Side-chain variants of a minibinder against Deinococcus radiodurans RuvC

The site on the crossover junction endodeoxyribonuclease RuvC from Deinococcus radiodurans poses a problem of mixed chemistry. Its helices and loops place nonpolar side chains among arginines and exposed backbone groups, so a binder must cover hydrophobic surface while accommodating polar neighbours. All structures and binding outcomes described here are computed, and none of the binders has been made or assayed.

Target sequence: MRVLGIDPGLANLGLGLVEGDVRRAKHLYHVCLTTESAWLMPRRLQYLHEELTRLLTEYRPDAVAIEDQILRRQADVAFKVGQAFGVVQLACAQAGVPIHAYGPMQVKKSLVGTGRADKEQVIYMVKASLGIRELFNNHAADALALALTHLAHAPMQERSERLAAAGRAARTGDAPLRR

Starting binder, 85 residues: GVVADFLNAQERARRRIRRGEASDEEIDRYDRGQAQFVFITYFFGMMMERIQQMYKQGKSAASVQAAARLAQEFFEEDVEVIKKS

Modelled complex:
Amino acid sequence: MRVLGIDPGLANLGLGLVEGDVRRAKHLYHVCLTTESAWLMPRRLQYLHEELTRLLTEYRPDAVAIEDQILRRQADVAFKVGQAFGVVQLACAQAGVPIHAYGPMQVKKSLVGTGRADKEQVIYMVKASLGIRELFNNHAADALALALTHLAHAPMQERSERLAAAGRAARTGDAPLRR
Amino acid sequence: GVVADFLNAQERARRRIRRGEASDEEIDRYDRGQAQFVFITYFFGMMMERIQQMYKQGKSAASVQAAARLAQEFFEEDVEVIKKS
Repeated sequence: MRVLGIDPGLANLGLGLVEGDVRRAKHLYHVCLTTESAWLMPRRLQYLHEELTRLLTEYRPDAVAIEDQILRRQADVAFKVGQAFGVVQLACAQAGVPIHAYGPMQVKKSLVGTGRADKEQVIYMVKASLGIRELFNNHAADALALALTHLAHAPMQERSERLAAAGRAARTGDAPLRR
Repeated sequence: GVVADFLNAQERARRRIRRGEASDEEIDRYDRGQAQFVFITYFFGMMMERIQQMYKQGKSAASVQAAARLAQEFFEEDVEVIKKS
């Protein structure tokens, strides 16, 4: 499974691409897209949209992972973050790529084992999991963390059905497990 | 079993690292193993939450126990995969 994590921001939009599963994740790519405050807003949004469209077309991820707290707080907080998030949603819709949201505690729990983890612990575990020696951009690191979190969550639907099937077979005795 | 074997191997590696006896490759493998174990433990926790919901929904003890055995088998399989990588 190939997952693109996105840490949306107007000045800094973090991107992280991973492939694999919960047991073995492989780093494919990361970057932080930047725009300048001196650019007019339509120019900044156009640039982010063009680069996202190019990456979605080139890499063809199966899913995009973003931070859930941004969705909940866009109406109450930063207008500029909301604009960058809108560009992400549009690009994903045009490419036919589903978006999944994860809270900051879910990301920390999945990577470090505790929702109270600090930023340095998250970056360390991202680097360790993916075999990356240098990861200096915090936005790219956050994007990779989101992508890894989705790799942990994505297979749960199948596993849940298998658990239920084992329970049904035990209740009925001789019935074979359903797949 | 396989979980104890993995954890014992990681502890031996940690001791070598603390003594300055480990190569860069040994350190990288140790760090990757730690990260992978956190991931599969988190996934196992989600399976156990699903099983807890089965119990709360009134599923039989036999059903809950069978699902728990399967979740443990999944966890042990995942540990075997990361142990080999």

The binder meets the target mainly through its second and third helices. Each trial mutates the best design so far, called the parent, and is compared with it. Mutated residues always belong to the binder, and the residues they contact belong to the target.

Trial 1 is Val38Asn + Ile40Ala + Phe74Leu. On helix 2, Val38 rests against target Leu111, Val112 and Met125, and Ile40 against Arg23; on helix 3, Phe74 covers Arg159, Arg162 and Leu163. The combination is predicted to impair binding and is not kept. Asn38 hydrogen-bonds to the backbone of Leu111 and Val112, Ala40 only grazes Val22, and Leu74 retains just Arg159. Reduced nonpolar contact is a likely cause, though no single mutation can be blamed.

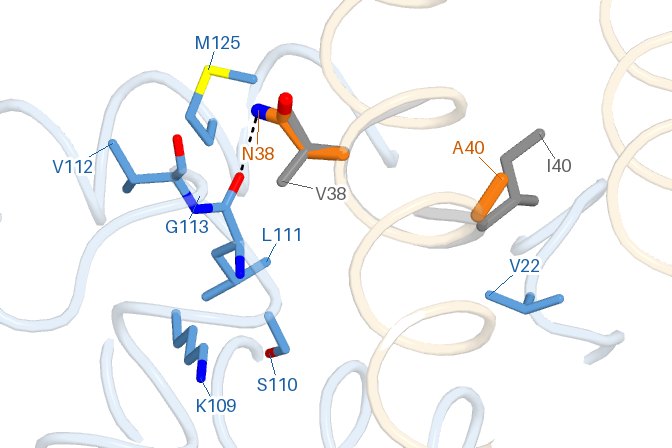
Val38Asn and Ile40Ala near target Val22, Leu111, Val112 and Met125, with old side chains gray, new ones orange and target residues blue. Throughout, dashed lines are the polar contacts of just the one model drawn; the text follows the consensus of the predictions, so the two can differ.

Trial 2 is Arg50Gln + Ser63Leu. Arg50, on helix 2, brushes target Ser160 and Leu163, while Ser63, on helix 3, sits against Gly167 and hydrogen-bonds to its backbone. Predicted affinity is sharply down, and the parent stands. The variant cannot be placed reliably on the target, so contacts offer no explanation.

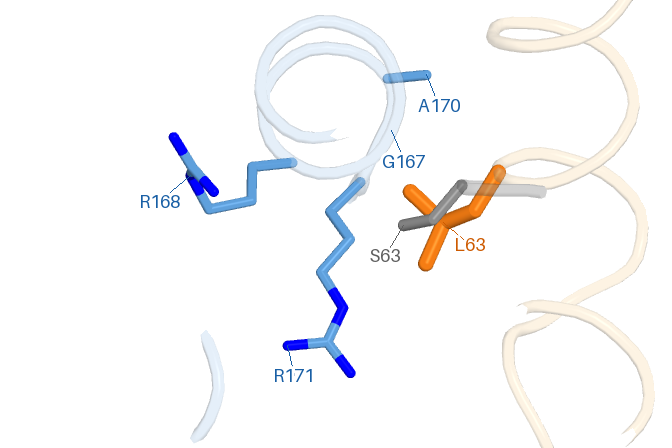
Ser63Leu with target Gly167, Arg168, Ala170 and Arg171.

Trial 3 is Gln36Glu + Tyr42Arg, both on helix 2. Gln36 hydrogen-bonds to the backbone of target Arg23. Tyr42 lies against Lys109, Ser110, Ala152 and His153, with a hydrogen bond to the last. The predicted outcome is a large loss of affinity, and the pair is dropped. No dependable binding geometry emerges. Replacing an aromatic ring with a positive charge near target Lys109 may be costly, but Glu36 could also contribute.

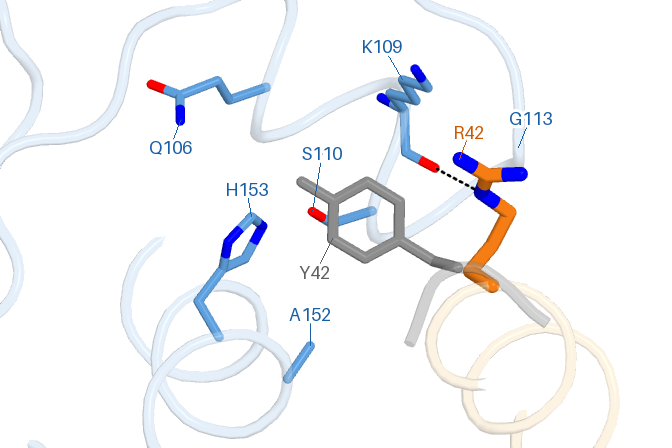
Tyr42Arg with target Lys109, Ser110, Ala152 and His153.

Trial 4 is Phe43Gln, on helix 2, where the ring contacts target Val22, Pro155, Met156 and Arg159. The mutation is predicted to improve binding greatly, and the variant becomes the parent. Gln43 touches Ala152 and Met156 and hydrogen-bonds to the Ala152 backbone, while packing against target Arg23 shifts from binder Ile40 to Gln36. The likely advantage is that a slender amide satisfies a backbone group to which phenylalanine offers no hydrogen bond.

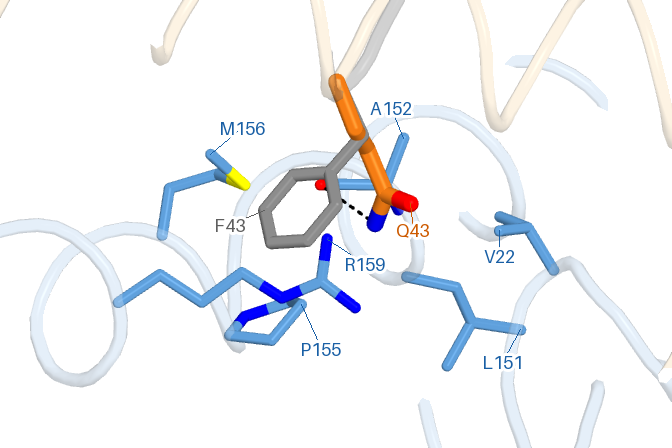
Phe43Gln with target Val22, Ala152, Pro155, Met156 and Arg159.

Trial 5 is Ser63Leu alone, replacing the serine that hydrogen-bonds to target Gly167. Computed affinity falls steeply, so serine stays. Leu63 touches Gly167 and Arg171 without that bond, and binder Val38, Gln43 and Met47 each lose a contact. A bulky nonpolar group against the target's glycine may shift the binder enough to loosen distant packing.

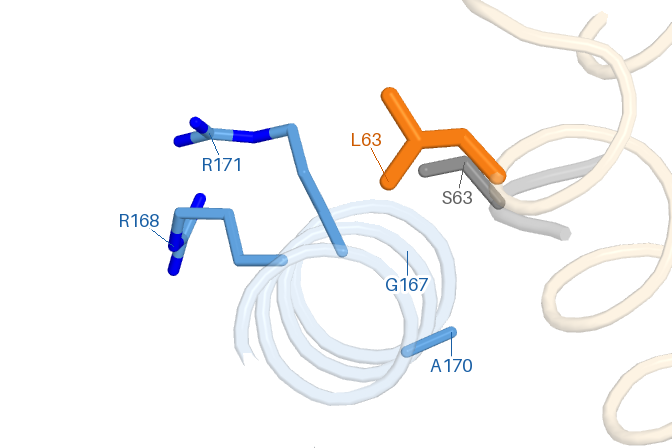
Ser63Leu beside target Gly167, Arg168, Ala170 and Arg171.

Trial 6 is Arg50Val + Ser85Gln. In this parent Arg50 contacts target Ser160 and Leu163 and hydrogen-bonds to the former, while the terminal Ser85 skims Arg23 and Arg24. The predicted outcome is a slight gain of affinity, and both mutations are carried forward. Val50 rests on Leu163, and Gln85 hydrogen-bonds to the Arg23 backbone. Either the compact nonpolar contact or the longer reach of glutamine could account for the gain.

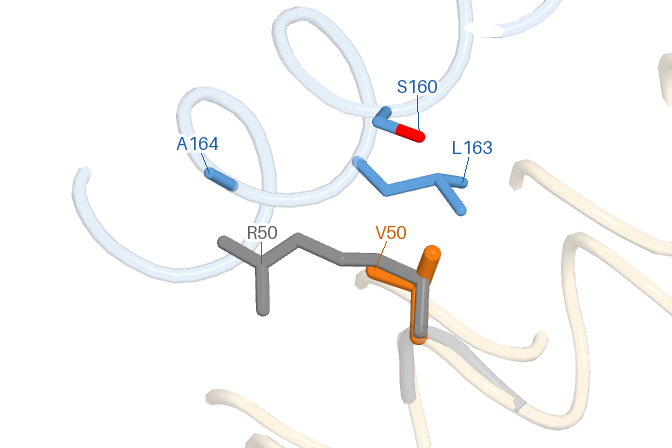
Arg50Val with target Ser160, Leu163 and Ala164.

Trial 7 is Gln43Val + Phe74Glu. Gln43 bonds to the backbone of target Ala152 and touches Met156, and Phe74 spans Arg159, Arg162 and Leu163. The pair is expected to weaken binding and is set aside. Val43 contacts Val22, Ala152 and Arg159 without a hydrogen bond. Glu74 forms salt bridges with Arg159 and Arg162 but leaves Leu163. The new charge pairs apparently do not repay the lost backbone bond and aromatic packing.

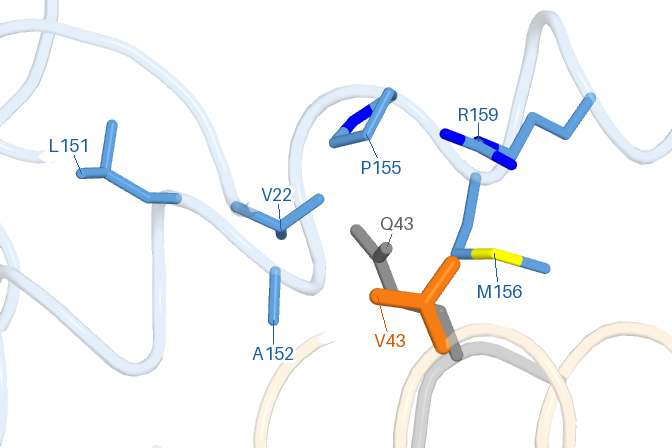
Gln43Val with target Val22, Ala152, Met156 and Arg159.

Trial 8 is Asp31Ser + Tyr42Leu. Asp31, on helix 2, hydrogen-bonds to target Tyr124 and touches Ala128, while Tyr42 bridges Lys109 and Ser110 to Ala152 and His153. Modelled affinity is down, leaving the parent unchanged. Ser31 scarcely reaches its former partners, Leu42 contacts only Gly113, and binder Val38 and Phe39 lose some contacts. Both replacements seem too short to do the original jobs, and their effects are not separated.

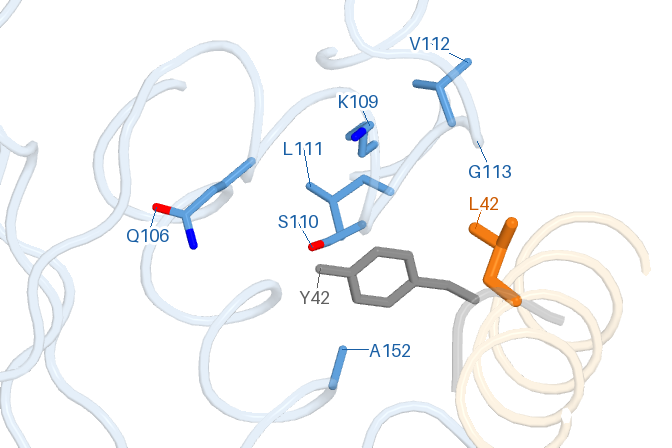
Tyr42Leu with target Lys109, Ser110, Gly113 and Ala152.

Trial 9 is Ser63Gln, again at the contact with target Gly167. The predicted outcome is essentially no change in affinity, and serine is retained. Gln63 preserves the backbone hydrogen bond and also touches Ala170 and Arg171. Set beside leucine, this suggests that a longer side chain is tolerated if it is flexible and polar, although the added contacts bring no evident benefit.

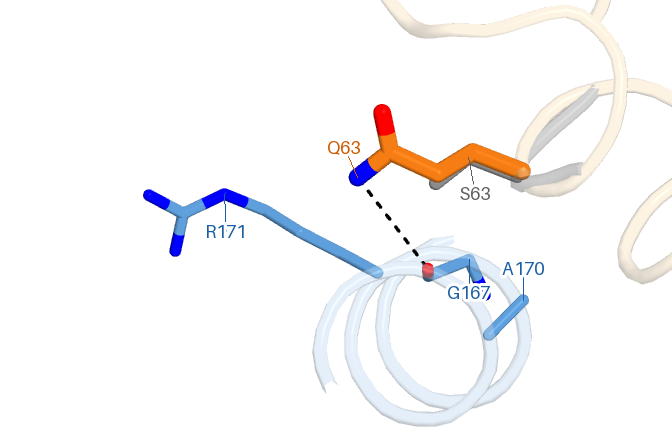
Ser63Gln with target Gly167, Ala170 and Arg171.

Trial 10 is Asp31Gln + Phe39Met + Met47Leu, all on helix 2. Asp31 contacts target Tyr124 and Ala128; Phe39 sits among Val22, Ser110, Leu111, Leu148 and Ala152; and Met47 lies along Met156, Arg159 and Leu163. The set is predicted to improve binding slightly, and all three enter the parent. Gln31 keeps the hydrogen bond to Tyr124, Met39 touches only Val22 and Leu111, and Leu47 keeps the same partners. Binder Gln43 now reaches target Val22, and binder Ala71 reaches Leu163. A subtly better overall fit is possible, but the contacts do not single out a cause.

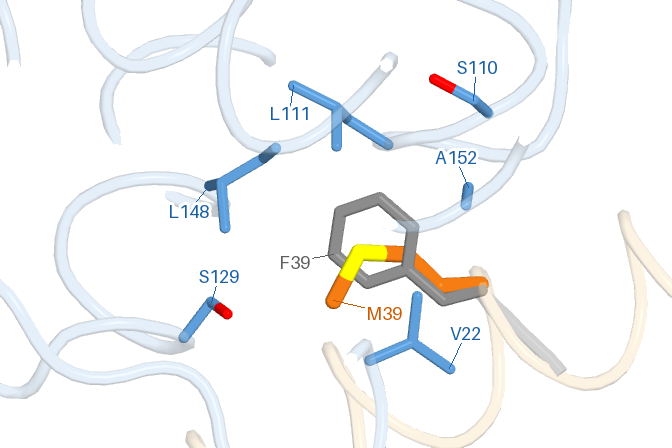
Phe39Met with target Val22, Ser110, Leu111, Leu148 and Ala152.

Trial 11 is Leu47Asp + Ser63Gln. Leu47 lies against target Met156, Arg159 and Leu163, and Ser63 bonds to Gly167. Predicted affinity is far down, and neither mutation is kept. The complex has no trustworthy geometry. Because Ser63Gln alone is about neutral in an earlier parent, Asp47 is the likelier cause, since burying a carboxylate against methionine and leucine strips it of water with little compensation.

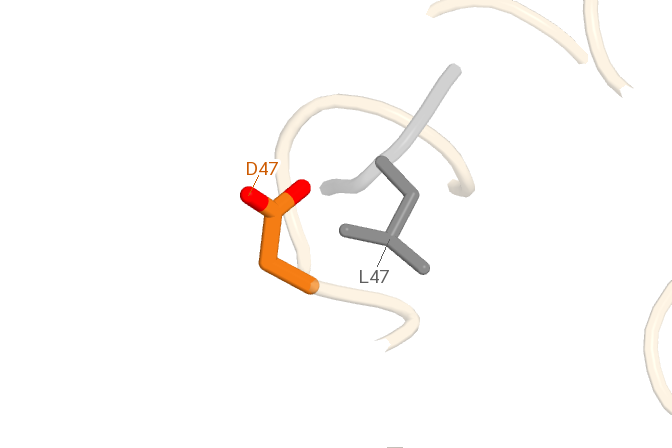
Leu47Asp, with the old binder overlaid on the new pose and no target residue near enough to draw.

Trial 12 is Ser63Trp + Ala71Trp, on helix 3, where the two residues face target Gly167 and Leu163, respectively. The predicted outcome is a large loss of affinity, so the parent stands. Trp63 still bonds to the Gly167 backbone and adds Arg168 and Arg171, and Trp71 touches Leu163. Binder Gln43, however, gives up its packing with target Val22, Ala152 and Met156 and bonds to Arg159. The two large rings together may disturb how helix 2 is seated.

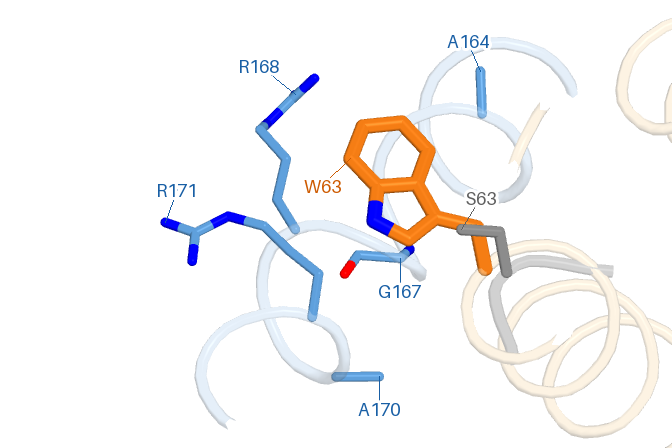
Ser63Trp with target Ala164, Gly167, Arg168 and Arg171.

Trial 13 is Arg69Glu + Leu70Asp + Ile82Ser, all on helix 3. Arg69 has no persistent partner, Leu70 rests on target Arg162 and Leu163, and Ile82 on Arg23. The set is predicted to impair binding severely and is dropped. No reliable bound arrangement is found. Removing two hydrophobic contacts and bringing a charge toward target Leu163 is a plausible explanation.

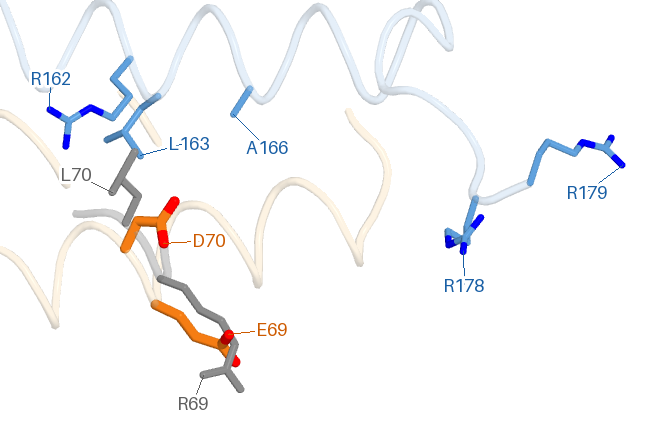
Leu70Asp and Arg69Glu with target Arg162, Leu163, Ala166, Arg178 and Arg179.

Trial 14 is Arg69Lys + Gln85Asn. Arg69 makes no lasting contact, and Gln85 bonds to the backbone of target Arg23. Computed affinity is about flat, and the parent is retained. Lys69 likewise stays free, while Asn85 keeps the backbone bond and adds a hydrogen bond to Arg24. At a chain end, where water probably competes, the extra bond may be worth little.

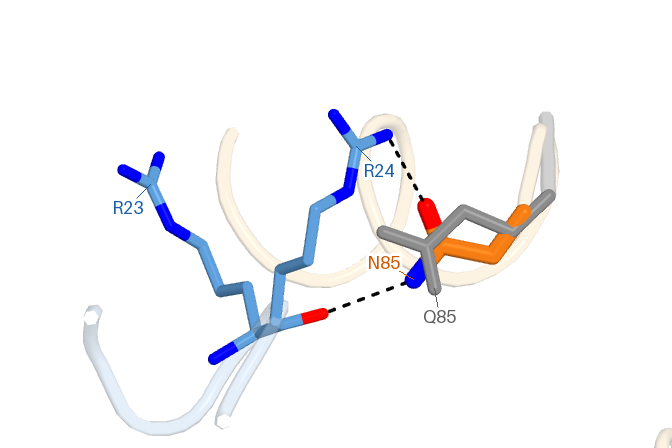
Gln85Asn with target Arg23 and Arg24.

Trial 15 is Val38Gln + Phe74Leu. Val38 contacts target Leu111, Val112 and Met125, and Phe74 contacts Arg159, Arg162 and Leu163. The predicted outcome is no appreciable change in affinity, and the pair is not adopted. Gln38 keeps valine's partners and bonds to the backbone of Lys109 and Ser110, whereas Leu74 touches only Arg159. The mutations may each be neutral or may offset one another. Since trial 1 shares Phe74Leu, its poorer result plausibly reflects the packing that Asn38 or Ala40 gives up.

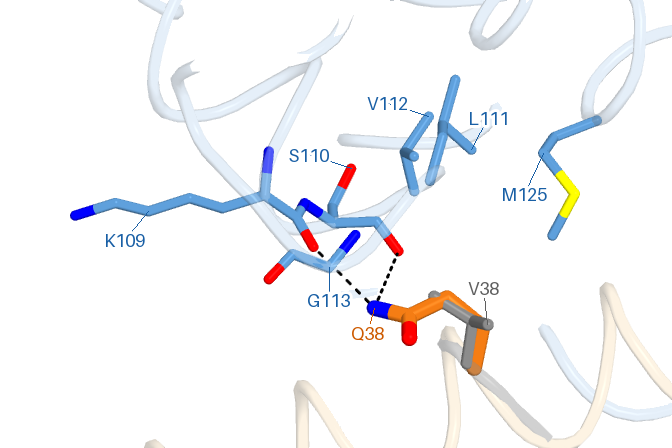
Val38Gln with target Lys109, Ser110, Leu111, Val112 and Met125.

Trial 16 is Ile40Asp, at a residue that leans on target Arg23. The mutation is expected to weaken binding greatly, so isoleucine stays. Asp40 keeps that contact and adds a salt bridge, and binder Gln43 also bonds to Arg23. However, binder Gln31, Val38 and Gln43 lose packing with target Tyr124, Leu111 and Val22, respectively. The charge pair appears to come at the expense of fit elsewhere, and aspartate's low helix propensity may add to the cost.

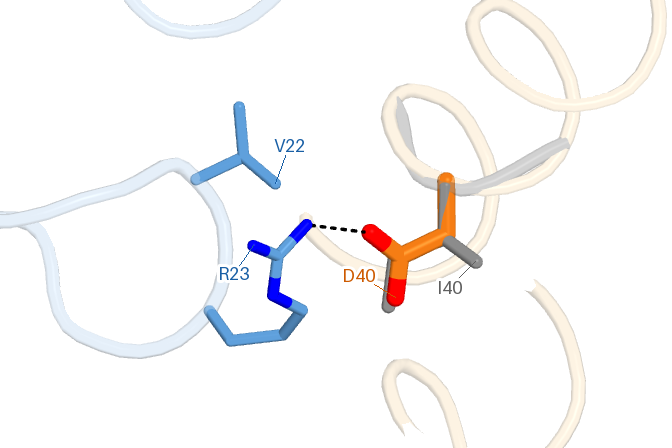
Ile40Asp with target Val22 and Arg23.

Trial 17 is Met46Glu + Val50Gln + Gln85Ser. Met46, on helix 2, covers target His153 and Met156, Val50 touches Leu163, and Gln85 bonds to the Arg23 backbone. Modelled affinity is down, and the parent stands. Glu46 and Ser85 keep only marginal contact with Met156 and Arg23, respectively, while Gln50 retains Leu163 and hydrogen-bonds to Ser160. Binder Gln31 also loses its hold on target Tyr124. The combined losses seem to outweigh the new bonds.

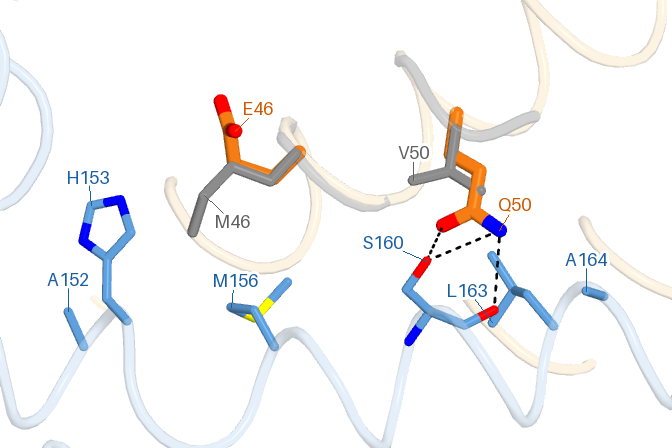
Val50Gln and Met46Glu with target His153, Met156, Ser160 and Leu163.

The best design overall is that of trial 10, which carries Asp31Gln + Phe39Met + Phe43Gln + Met47Leu + Arg50Val + Ser85Gln. It is predicted to bind far better than the starting binder, and its interface is modelled with confidence.

Final sequence: GVVADFLNAQERARRRIRRGEASDEEIDRYQRGQAQFVMITYQFGMLMEVIQQMYKQGKSAASVQAAARLAQEFFEEDVEVIKKQ

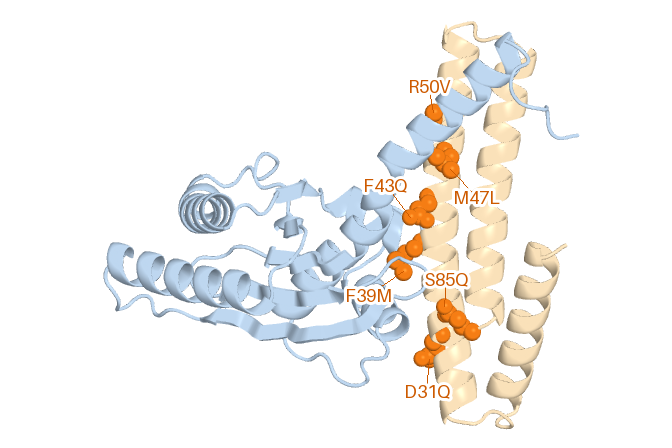
The whole final complex, with the target pale blue, the binder pale orange and side chains that differ from the start as orange spheres.

The predictions favor a largely nonpolar binder face with a few well-placed hydrogen bonds. The clearest preference is for glutamine at binder position 43, bonded to the backbone of target Ala152. Position 63 suits serine or glutamine against target Gly167, and position 40 suits isoleucine against target Arg23. Evidence from combined mutations supports tyrosine at 42, methionine at 46, and hydrophobic residues at 47, 50, 70 and 74, around target Arg159 and Leu163. It also supports valine or glutamine at 38, methionine or phenylalanine at 39, and polar side chains at 31 and 85 long enough to bond to target Tyr124 and Arg23. The predictions disfavor bulky hydrophobic groups at 63 and acidic replacements for hydrophobic contacts, even where a target arginine offers a salt bridge.